Designing a minibinder against RuvC

How does a small protein bind a surface that mixes exposed hydrophobic groups with charges? Covering nonpolar side chains releases ordered water, but covering a charge is costly unless it finds a partner. This site on RuvC, a bacterial crossover junction endodeoxyribonuclease, presents methionines, leucines and phenylalanines alongside both basic and acidic residues.

Target sequence: MSFLRVLGVDPGYGRTGLGVVDVTGGDATWVWHSVIDTSPESAFVERLAAVRNDVREAIRRFSPTVACVESLFFQTNAKTAMKVGMARGVIMLALADAGLPIVEVTPNQVKQGIAGWGNADKKQVQAMVTRLLKLANPPKPDDAADALALAIVGGLVHRQSRSIG

Starting binder, 68 residues: DNIDFLPDDARPFMKEVKRLGNLKFFKILLRNAEIIGSKEYGIDKFSKEDQEYVRGTKEYLEMLIAEQ

Predicted structure:
Amino acid sequence: MSFLRVLGVDPGYGRTGLGVVDVTGGDATWVWHSVIDTSPESAFVERLAAVRNDVREAIRRFSPTVACVESLFFQTNAKTAMKVGMARGVIMLALADAGLPIVEVTPNQVKQGIAGWGNADKKQVQAMVTRLLKLANPPKPDDAADALALAIVGGLVHRQSRSIG
Amino acid sequence: DNIDFLPDDARPFMKEVKRLGNLKFFKILLRNAEIIGSKEYGIDKFSKEDQEYVRGTKEYLEMLIAEQ
């Protein structure tokens, strides 16, 4: 009947994926995707500000009503995990300041929701996103495809949480 | 104000967190640090230097929240 517009955000230290989809019933429709690239030569805090500003702009442009962010997942070292966590924190703050409900999903929930099983590899998930959104080509770069996957799964999860009375 | 207990490589990040942040941001970051610092995340598999980085960052965020 009506669609749910979801903003998916895939946090990263140097690159953050953004995806907007409309979810209706068992269908998803592509609206937009992009990435936020920040220079490794820029101060870390300037990179965080760029992420915040671009998330705020996506919200302004597309007026999503739900956001989905991937939960913190394993990194090779704690300093990298903390930096990714800070970027994620900036994203969550921008989403919360906009009044958006935030769905958090694990990597396994994304794989299960998109590919039908929790051990799907990254390329399998991206191929399924391409099919589900009826795109002519896989979204590039990979971070944008991941953000679109988050938007799809976030919509499904949000709809389930609201169906219980 | 006192940032001296933080490891050197955490200090620039946490100074900017204080400058840009608010209570909501500090709480979000603290939750992230608690996740990273948990057994479930695998904190004990990291070097002692990395574990100290996470602990110091968490303690600093707790201090910032308490100052609100």
């Amino acid at each position: 009947m009506s669609f749910l517009r979801v903003l998916g955000v895939d946090p990263g230290y140097g690159r953050t994926g953004l995806g907007v989809v409309d979810v209706t019933g068992g269908d998803a429709t592509w609206v937009w995707h992009s990435v936020i690239d920040t220079s490794p030569e820029s101060a870390f805090v300037e990179r965080l500000a760029a992420v915040r500003n671009d998330v705020r702009e996506a919200i302004r442009r597309f007026s999503p009503t739900v956001a989905c962010v991937e939960s913190l997942f394993f990194q090779t070292n704690a300093k990298t995990a903390m930096k990714v966590g800070m970027a994620r924190g900036v994203i969550m703050l921008a989403l919360a300041d906009a009044g958006l409900p935030i769905v958090e999903v694990t990597p396994n929930q994304v794989k299960q929701g998109i590919a039908g099983w929790g051990n799907a590899d990254k390329k399998q998930v991206q191929a399924m996103v391409t099919r589900l959104l009826k795109l002519a080509n896989p979204p590039k770069p990979d971070d944008a495809a991941d953000a679109l996957a988050l938007a799809i799964v976030g919509g499904l999860v949000h709809r389930q949480s609201r169906s219980i009375g | 104000d006192n940032i001296d207990f933080l490891p050197d490589d955490a200090r620039p990040f946490m100074k900017e967190v204080k400058r840009l942040g608010n209570l909501k941001f500090f709480k979000i970051l603290l939750r992230n640090a608690e996740i990273i610092g948990s057994k479930e995340y695998g904190i004990d598999k990291f070097s002692k230097e990395d574990q100290e980085y996470v602990r110091g960052t968490k303690e600093y965020l707790e201090m910032l929240i308490a100052e609100q």

All structures and outcomes described here are computed predictions, and none comes from an experiment. Each variant makes one or more swaps in the working design, the best binder so far, and is compared with it. Residues belong to the binder unless marked as the target's.

1. V54Y, in helix 3, ranks lower than the starting design. The valine rests against target M82, whereas the tyrosine variant has no reliably modelled bound position. A plausible inference is that the ring is too large for a space that suits valine, so V54 stays.

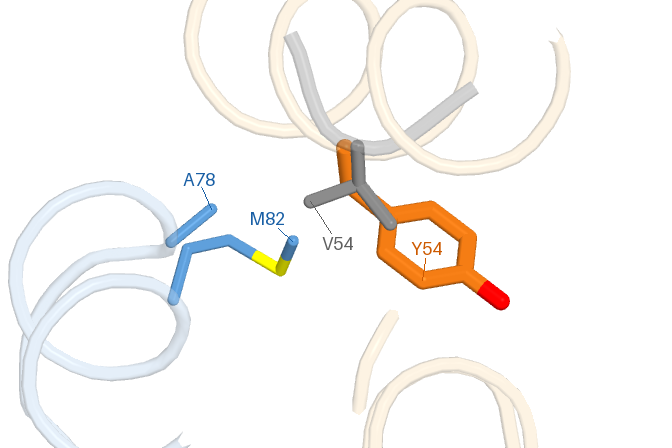
V54Y beside target A78 and M82, with the old side chain in gray, the new one in orange and target residues in blue. Each close-up shows one of several predicted models, with close polar atoms joined by dashes; the discussion ignores those that don't recur across predictions.

2. F13L, in helix 1, leaves predicted binding about the same. Leucine keeps the phenylalanine's contacts with target F44 and M86, and binder M14 now also reaches target M86. An aliphatic side chain can apparently stand in for the ring here, but without a gain the working design keeps F13.

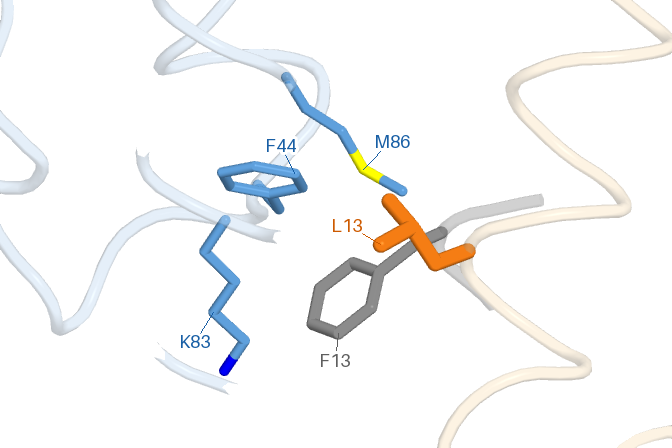
F13L shown with target F44, K83 and M86.

3. K24A, in helix 2, is predicted to weaken binding. Lysine does two jobs here, lying against target L93 and forming a salt bridge with target D97. Alanine lacks both the reach and the charge, which probably explains the loss, although its complex is too uncertain to inspect. K24 is retained.

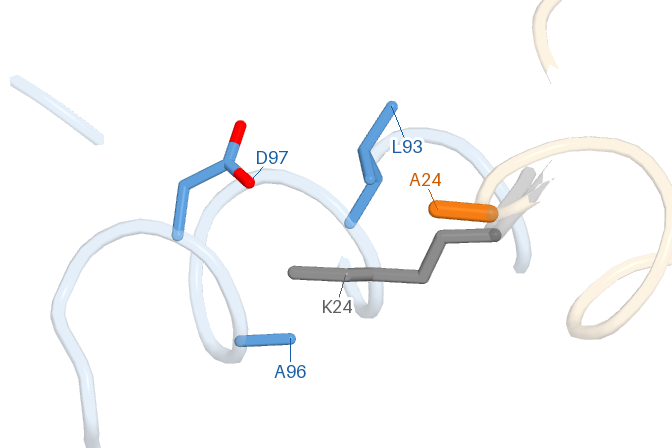
K24A near target L93, A96 and D97.

4. F25R, also in helix 2, is computed to be unfavorable. The phenylalanine covers target G89, V90 and L93, a nonpolar stretch of helix. No dependable pose emerges with arginine, but burying a charge against that stretch would likely be costly. The swap is dropped.

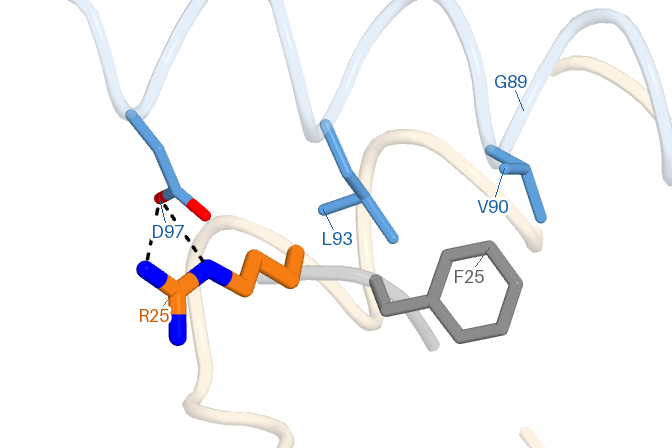
F25R with target G89, V90, L93 and D97.

5. F46I, in the loop before helix 3, gives a poorer predicted binder and is set aside. F46 sits against target F74, N77 and A78, while the isoleucine variant cannot be placed with confidence. Both side chains are hydrophobic, so shape may be the difficulty: isoleucine is shorter and branches close to the backbone.

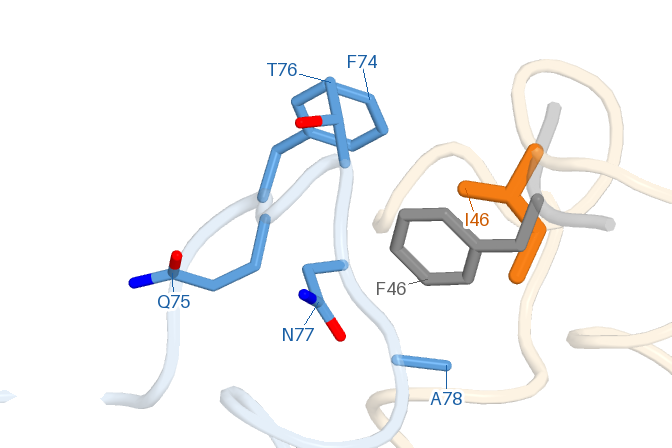
F46I alongside target F74, Q75, T76, N77 and A78.

6. P12A/N32E, in helices 1 and 2 respectively, ranks far higher. N32 touches target L72 and hydrogen bonds to target R88 and the backbone of target G85. E32 instead lies against target G85 and R88, forming a salt bridge with the arginine. Position 12 has no stable target contact in either form, though alanine generally suits a helix better than proline. Elsewhere, D9 meets target F44, K45 meets target F74, and E49 loses its salt bridge to target K79. The new charge pair is an attractive explanation, but neither swap is tested alone. Both enter the working design.

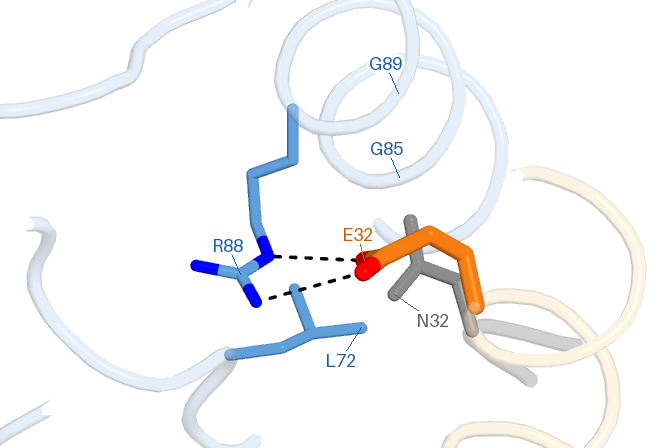
N32E among target L72, G85, R88 and G89.

7. N22D, in the loop before helix 2, makes no appreciable difference to the ranking. Asparagine only grazes target L93. Aspartate brings a negative charge near target D97, and K45 loses contact with target F74. The repulsion may be softened by water at this peripheral position. N22 remains.

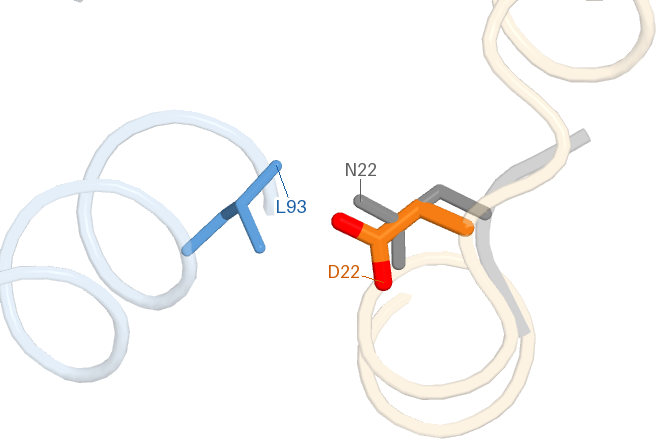
N22D next to target L93.

8. D50K/Y53D, both in helix 3, is predicted to diminish binding sharply. D50 rests on target A78, which lysine scarcely reaches. Y53 covers target K79 and M82, while aspartate holds no lasting contact. E32 gains target L72 but loses target G85, and F25 and I36 lose target G89 and A81 respectively. Lost packing is a likely cause, though the two swaps cannot be judged separately. Neither is kept.

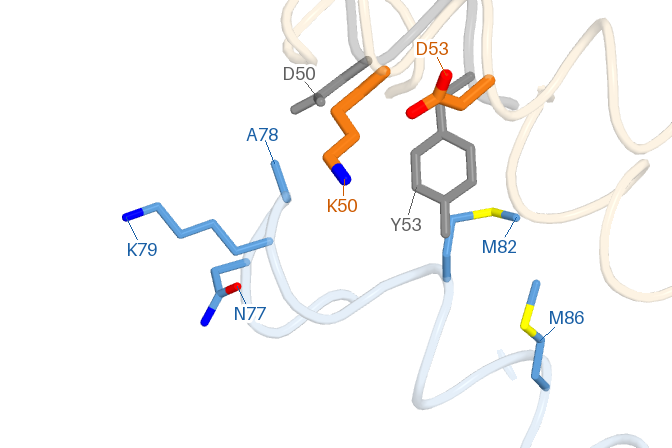
D50K/Y53D with target N77, A78, K79, M82 and M86.

9. A33V, in helix 2, is computed to be favorable. Alanine only brushes target M82 in the working design, whereas valine packs against it. The added methyl groups appear to fill a small gap, outweighing the lost contacts of F25 with target G89 and Y41 with target L72. V33 is carried forward.

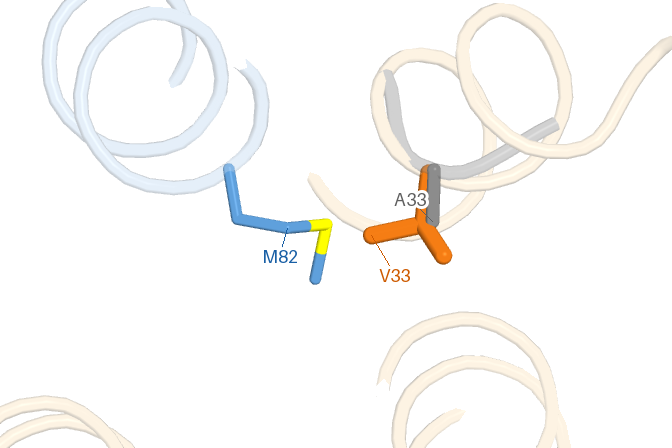
A33V beside target M82.

10. A10M, in helix 1, is predicted to strengthen binding. Alanine hardly reaches target F44 and M86, but methionine settles against both and against target M82. F13 also gains contact with target V45, and L29 with target M86. The long, flexible side chain seems to knit this hydrophobic cluster together, and M10 joins the working design.

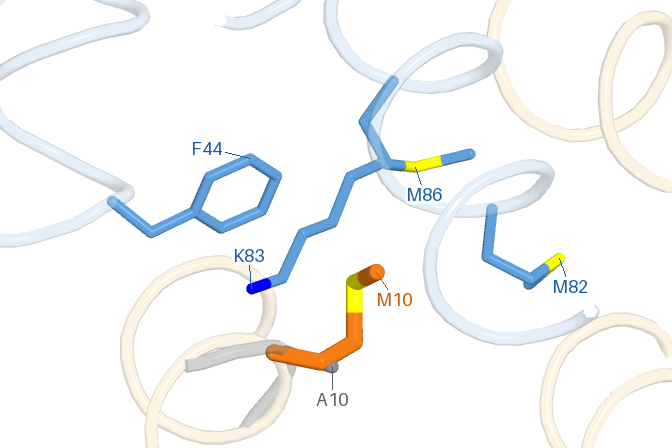
A10M among target F44, M82, K83 and M86.

11. F13M/R31Q, in helices 1 and 2, yields a much poorer predicted binder. F13 by now spans target F44, V45, L48, M86 and V90, while methionine meets only target F44 and K83. Glutamine makes no steady contact, giving up R31's salt bridge to target E104 along with its like-charge proximity to target R88. D9 and M10 both lose target F44, and M10 loses target M86, although L20 gains target V45 and E32 gains target G89. Either swap could be responsible, and both are discarded.

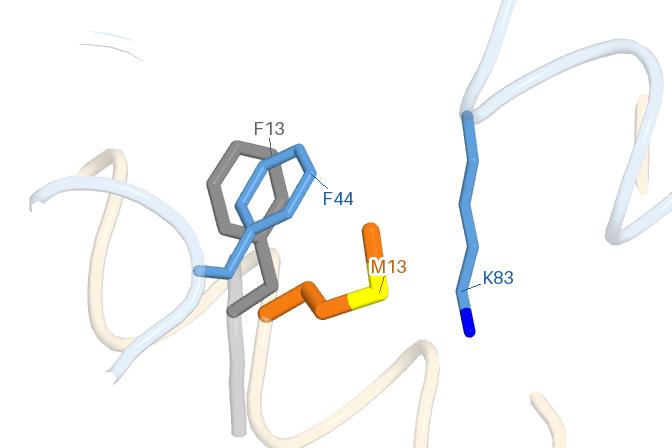
F13M with target F44 and K83, the old binder overlaid on the new pose.

12. With K45L, in the loop before helix 3, the ranking holds about level. Lysine and leucine both lean on target F74, which suggests that this contact uses the hydrocarbon part of the side chain and has little need of the charge. K45 stays.

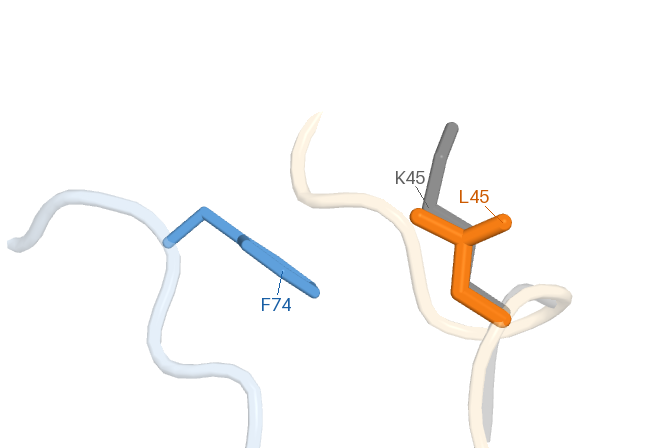
K45L next to target F74.

13. F25T, in helix 2, is computed to be roughly neutral and is not adopted. Threonine keeps the contact with target L93 but gives up target V90, as does F13. Meanwhile K24 gains target A96 and E32 gains target G89, perhaps in compensation. The ring therefore seems dispensable, and the earlier penalty for F25R more likely reflects arginine's charge or length.

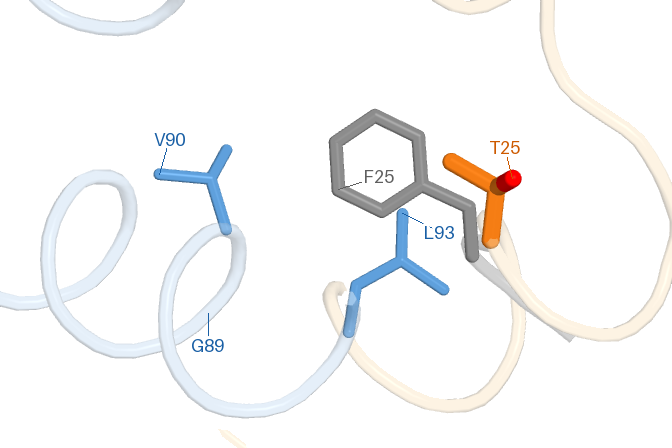
F25T facing target G89, V90 and L93.

14. F46M, in the loop before helix 3, ranks about even with the working design. Phenylalanine contacts target F74, T76 and A78, and methionine contacts target N77 and A78. Target A78 also gains a backbone hydrogen bond from D50 and packing from Y53, while K45 loses target F74. Flexible methionine may adapt where branched isoleucine cannot. F46 is retained.

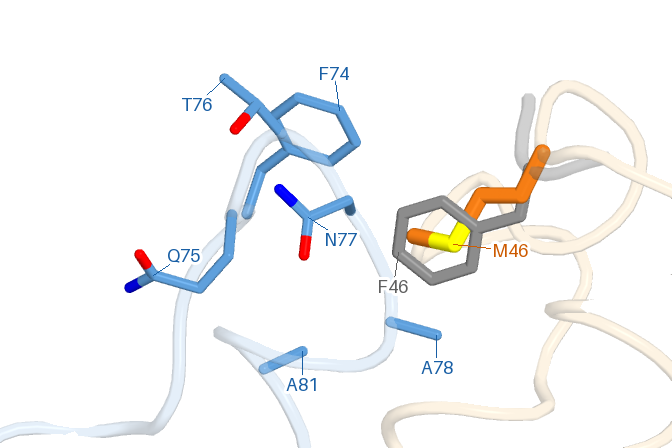
F46M shown with target F74, Q75, T76, N77, A78 and A81.

15. I35K, in helix 2, has little effect on predicted binding. Isoleucine's contact with target L72 gives way to a lysine salt bridge with target E104, near the like charge of target R88. R31 loses those same two interactions, so the charge pairing seems merely to pass from one binder residue to another. I35 stays.

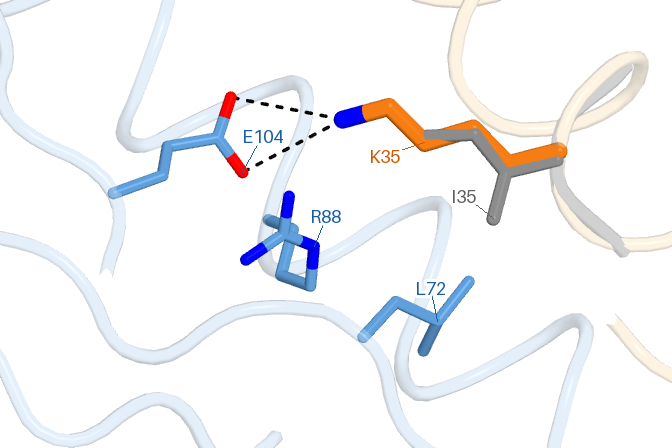
I35K near target L72, R88 and E104.

16. F13N, in helix 1, is predicted to weaken binding greatly and is rejected. Of the ring's broad hydrophobic footprint, asparagine keeps only target F44. D9 and M10 both lose that residue, and M10 also loses target M82. A salt bridge from D9 to target K79 and contacts of L20 with target V45 and E32 with target G89 do not compensate. Given leucine's earlier tolerance, this single swap suggests that position 13 needs nonpolar bulk.

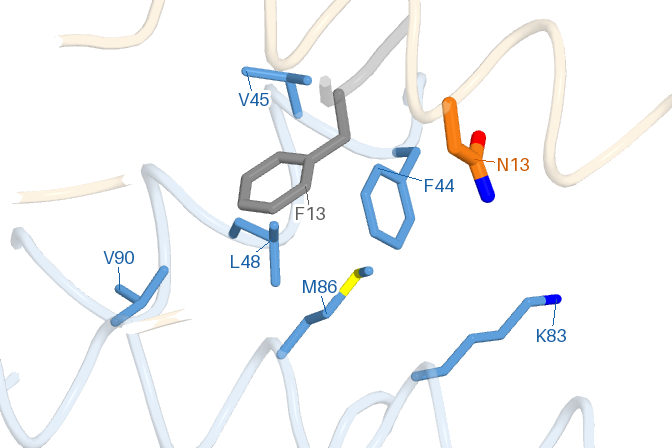
F13N among target F44, V45, L48, K83, M86 and V90.

17. E16D/E32I, in helices 1 and 2, ranks far lower. Aspartate, shorter than E16, nearly loses touch with target V45. Isoleucine still lies against target G85 and R88 but cannot form the salt bridge, and R31 no longer pairs with target E104 or sits near target R88. Covering that arginine without a countercharge is a plausible cost, although E16D may contribute. Neither swap is kept.

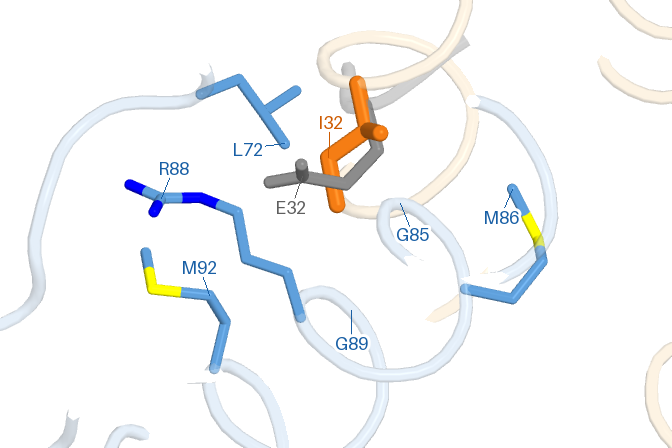
E32I with target L72, G85, M86, R88, G89 and M92.

The best design overall carries A10M/P12A/N32E/A33V. It ranks far higher than the start, and its interface is predicted with confidence.

Final sequence: DNIDFLPDDMRAFMKEVKRLGNLKFFKILLREVEIIGSKEYGIDKFSKEDQEYVRGTKEYLEMLIAEQ

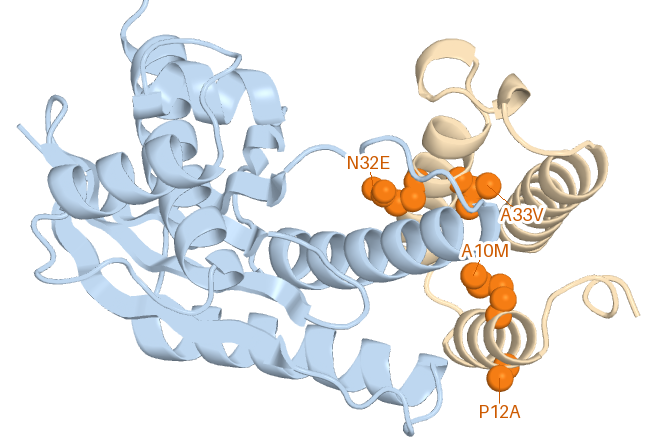
The whole final complex, with the target in pale blue, the binder in pale orange and side chains that differ from the start as orange spheres.

The predictions favor a binder that closely covers the hydrophobic patch around target F44, M82 and M86. That means methionine at position 10, valine at 33 and a bulky nonpolar residue at 13, where phenylalanine serves and leucine matches it in the starting design. Y53 and a compact V54 add to the cover of target M82. Along the target loop around F74, position 46 accepts phenylalanine or methionine, while the untested Y41 supplies packing and backbone hydrogen bonds.

Around this core, the favored design pairs charges: K24 with target D97, E32 with target R88 and R31 with target E104. Support for E32, R31, A12 and Y53 rests on combined swaps, so their individual worth is less certain. Positions 22, 25, 35 and 45 each tolerate a quite different side chain. The predictions argue against a small polar residue at 13, alanine at 24, arginine at 25, isoleucine at 46 and tyrosine at 54, and against combinations that strip packing from helix 3 or leave target R88 without its acidic partner.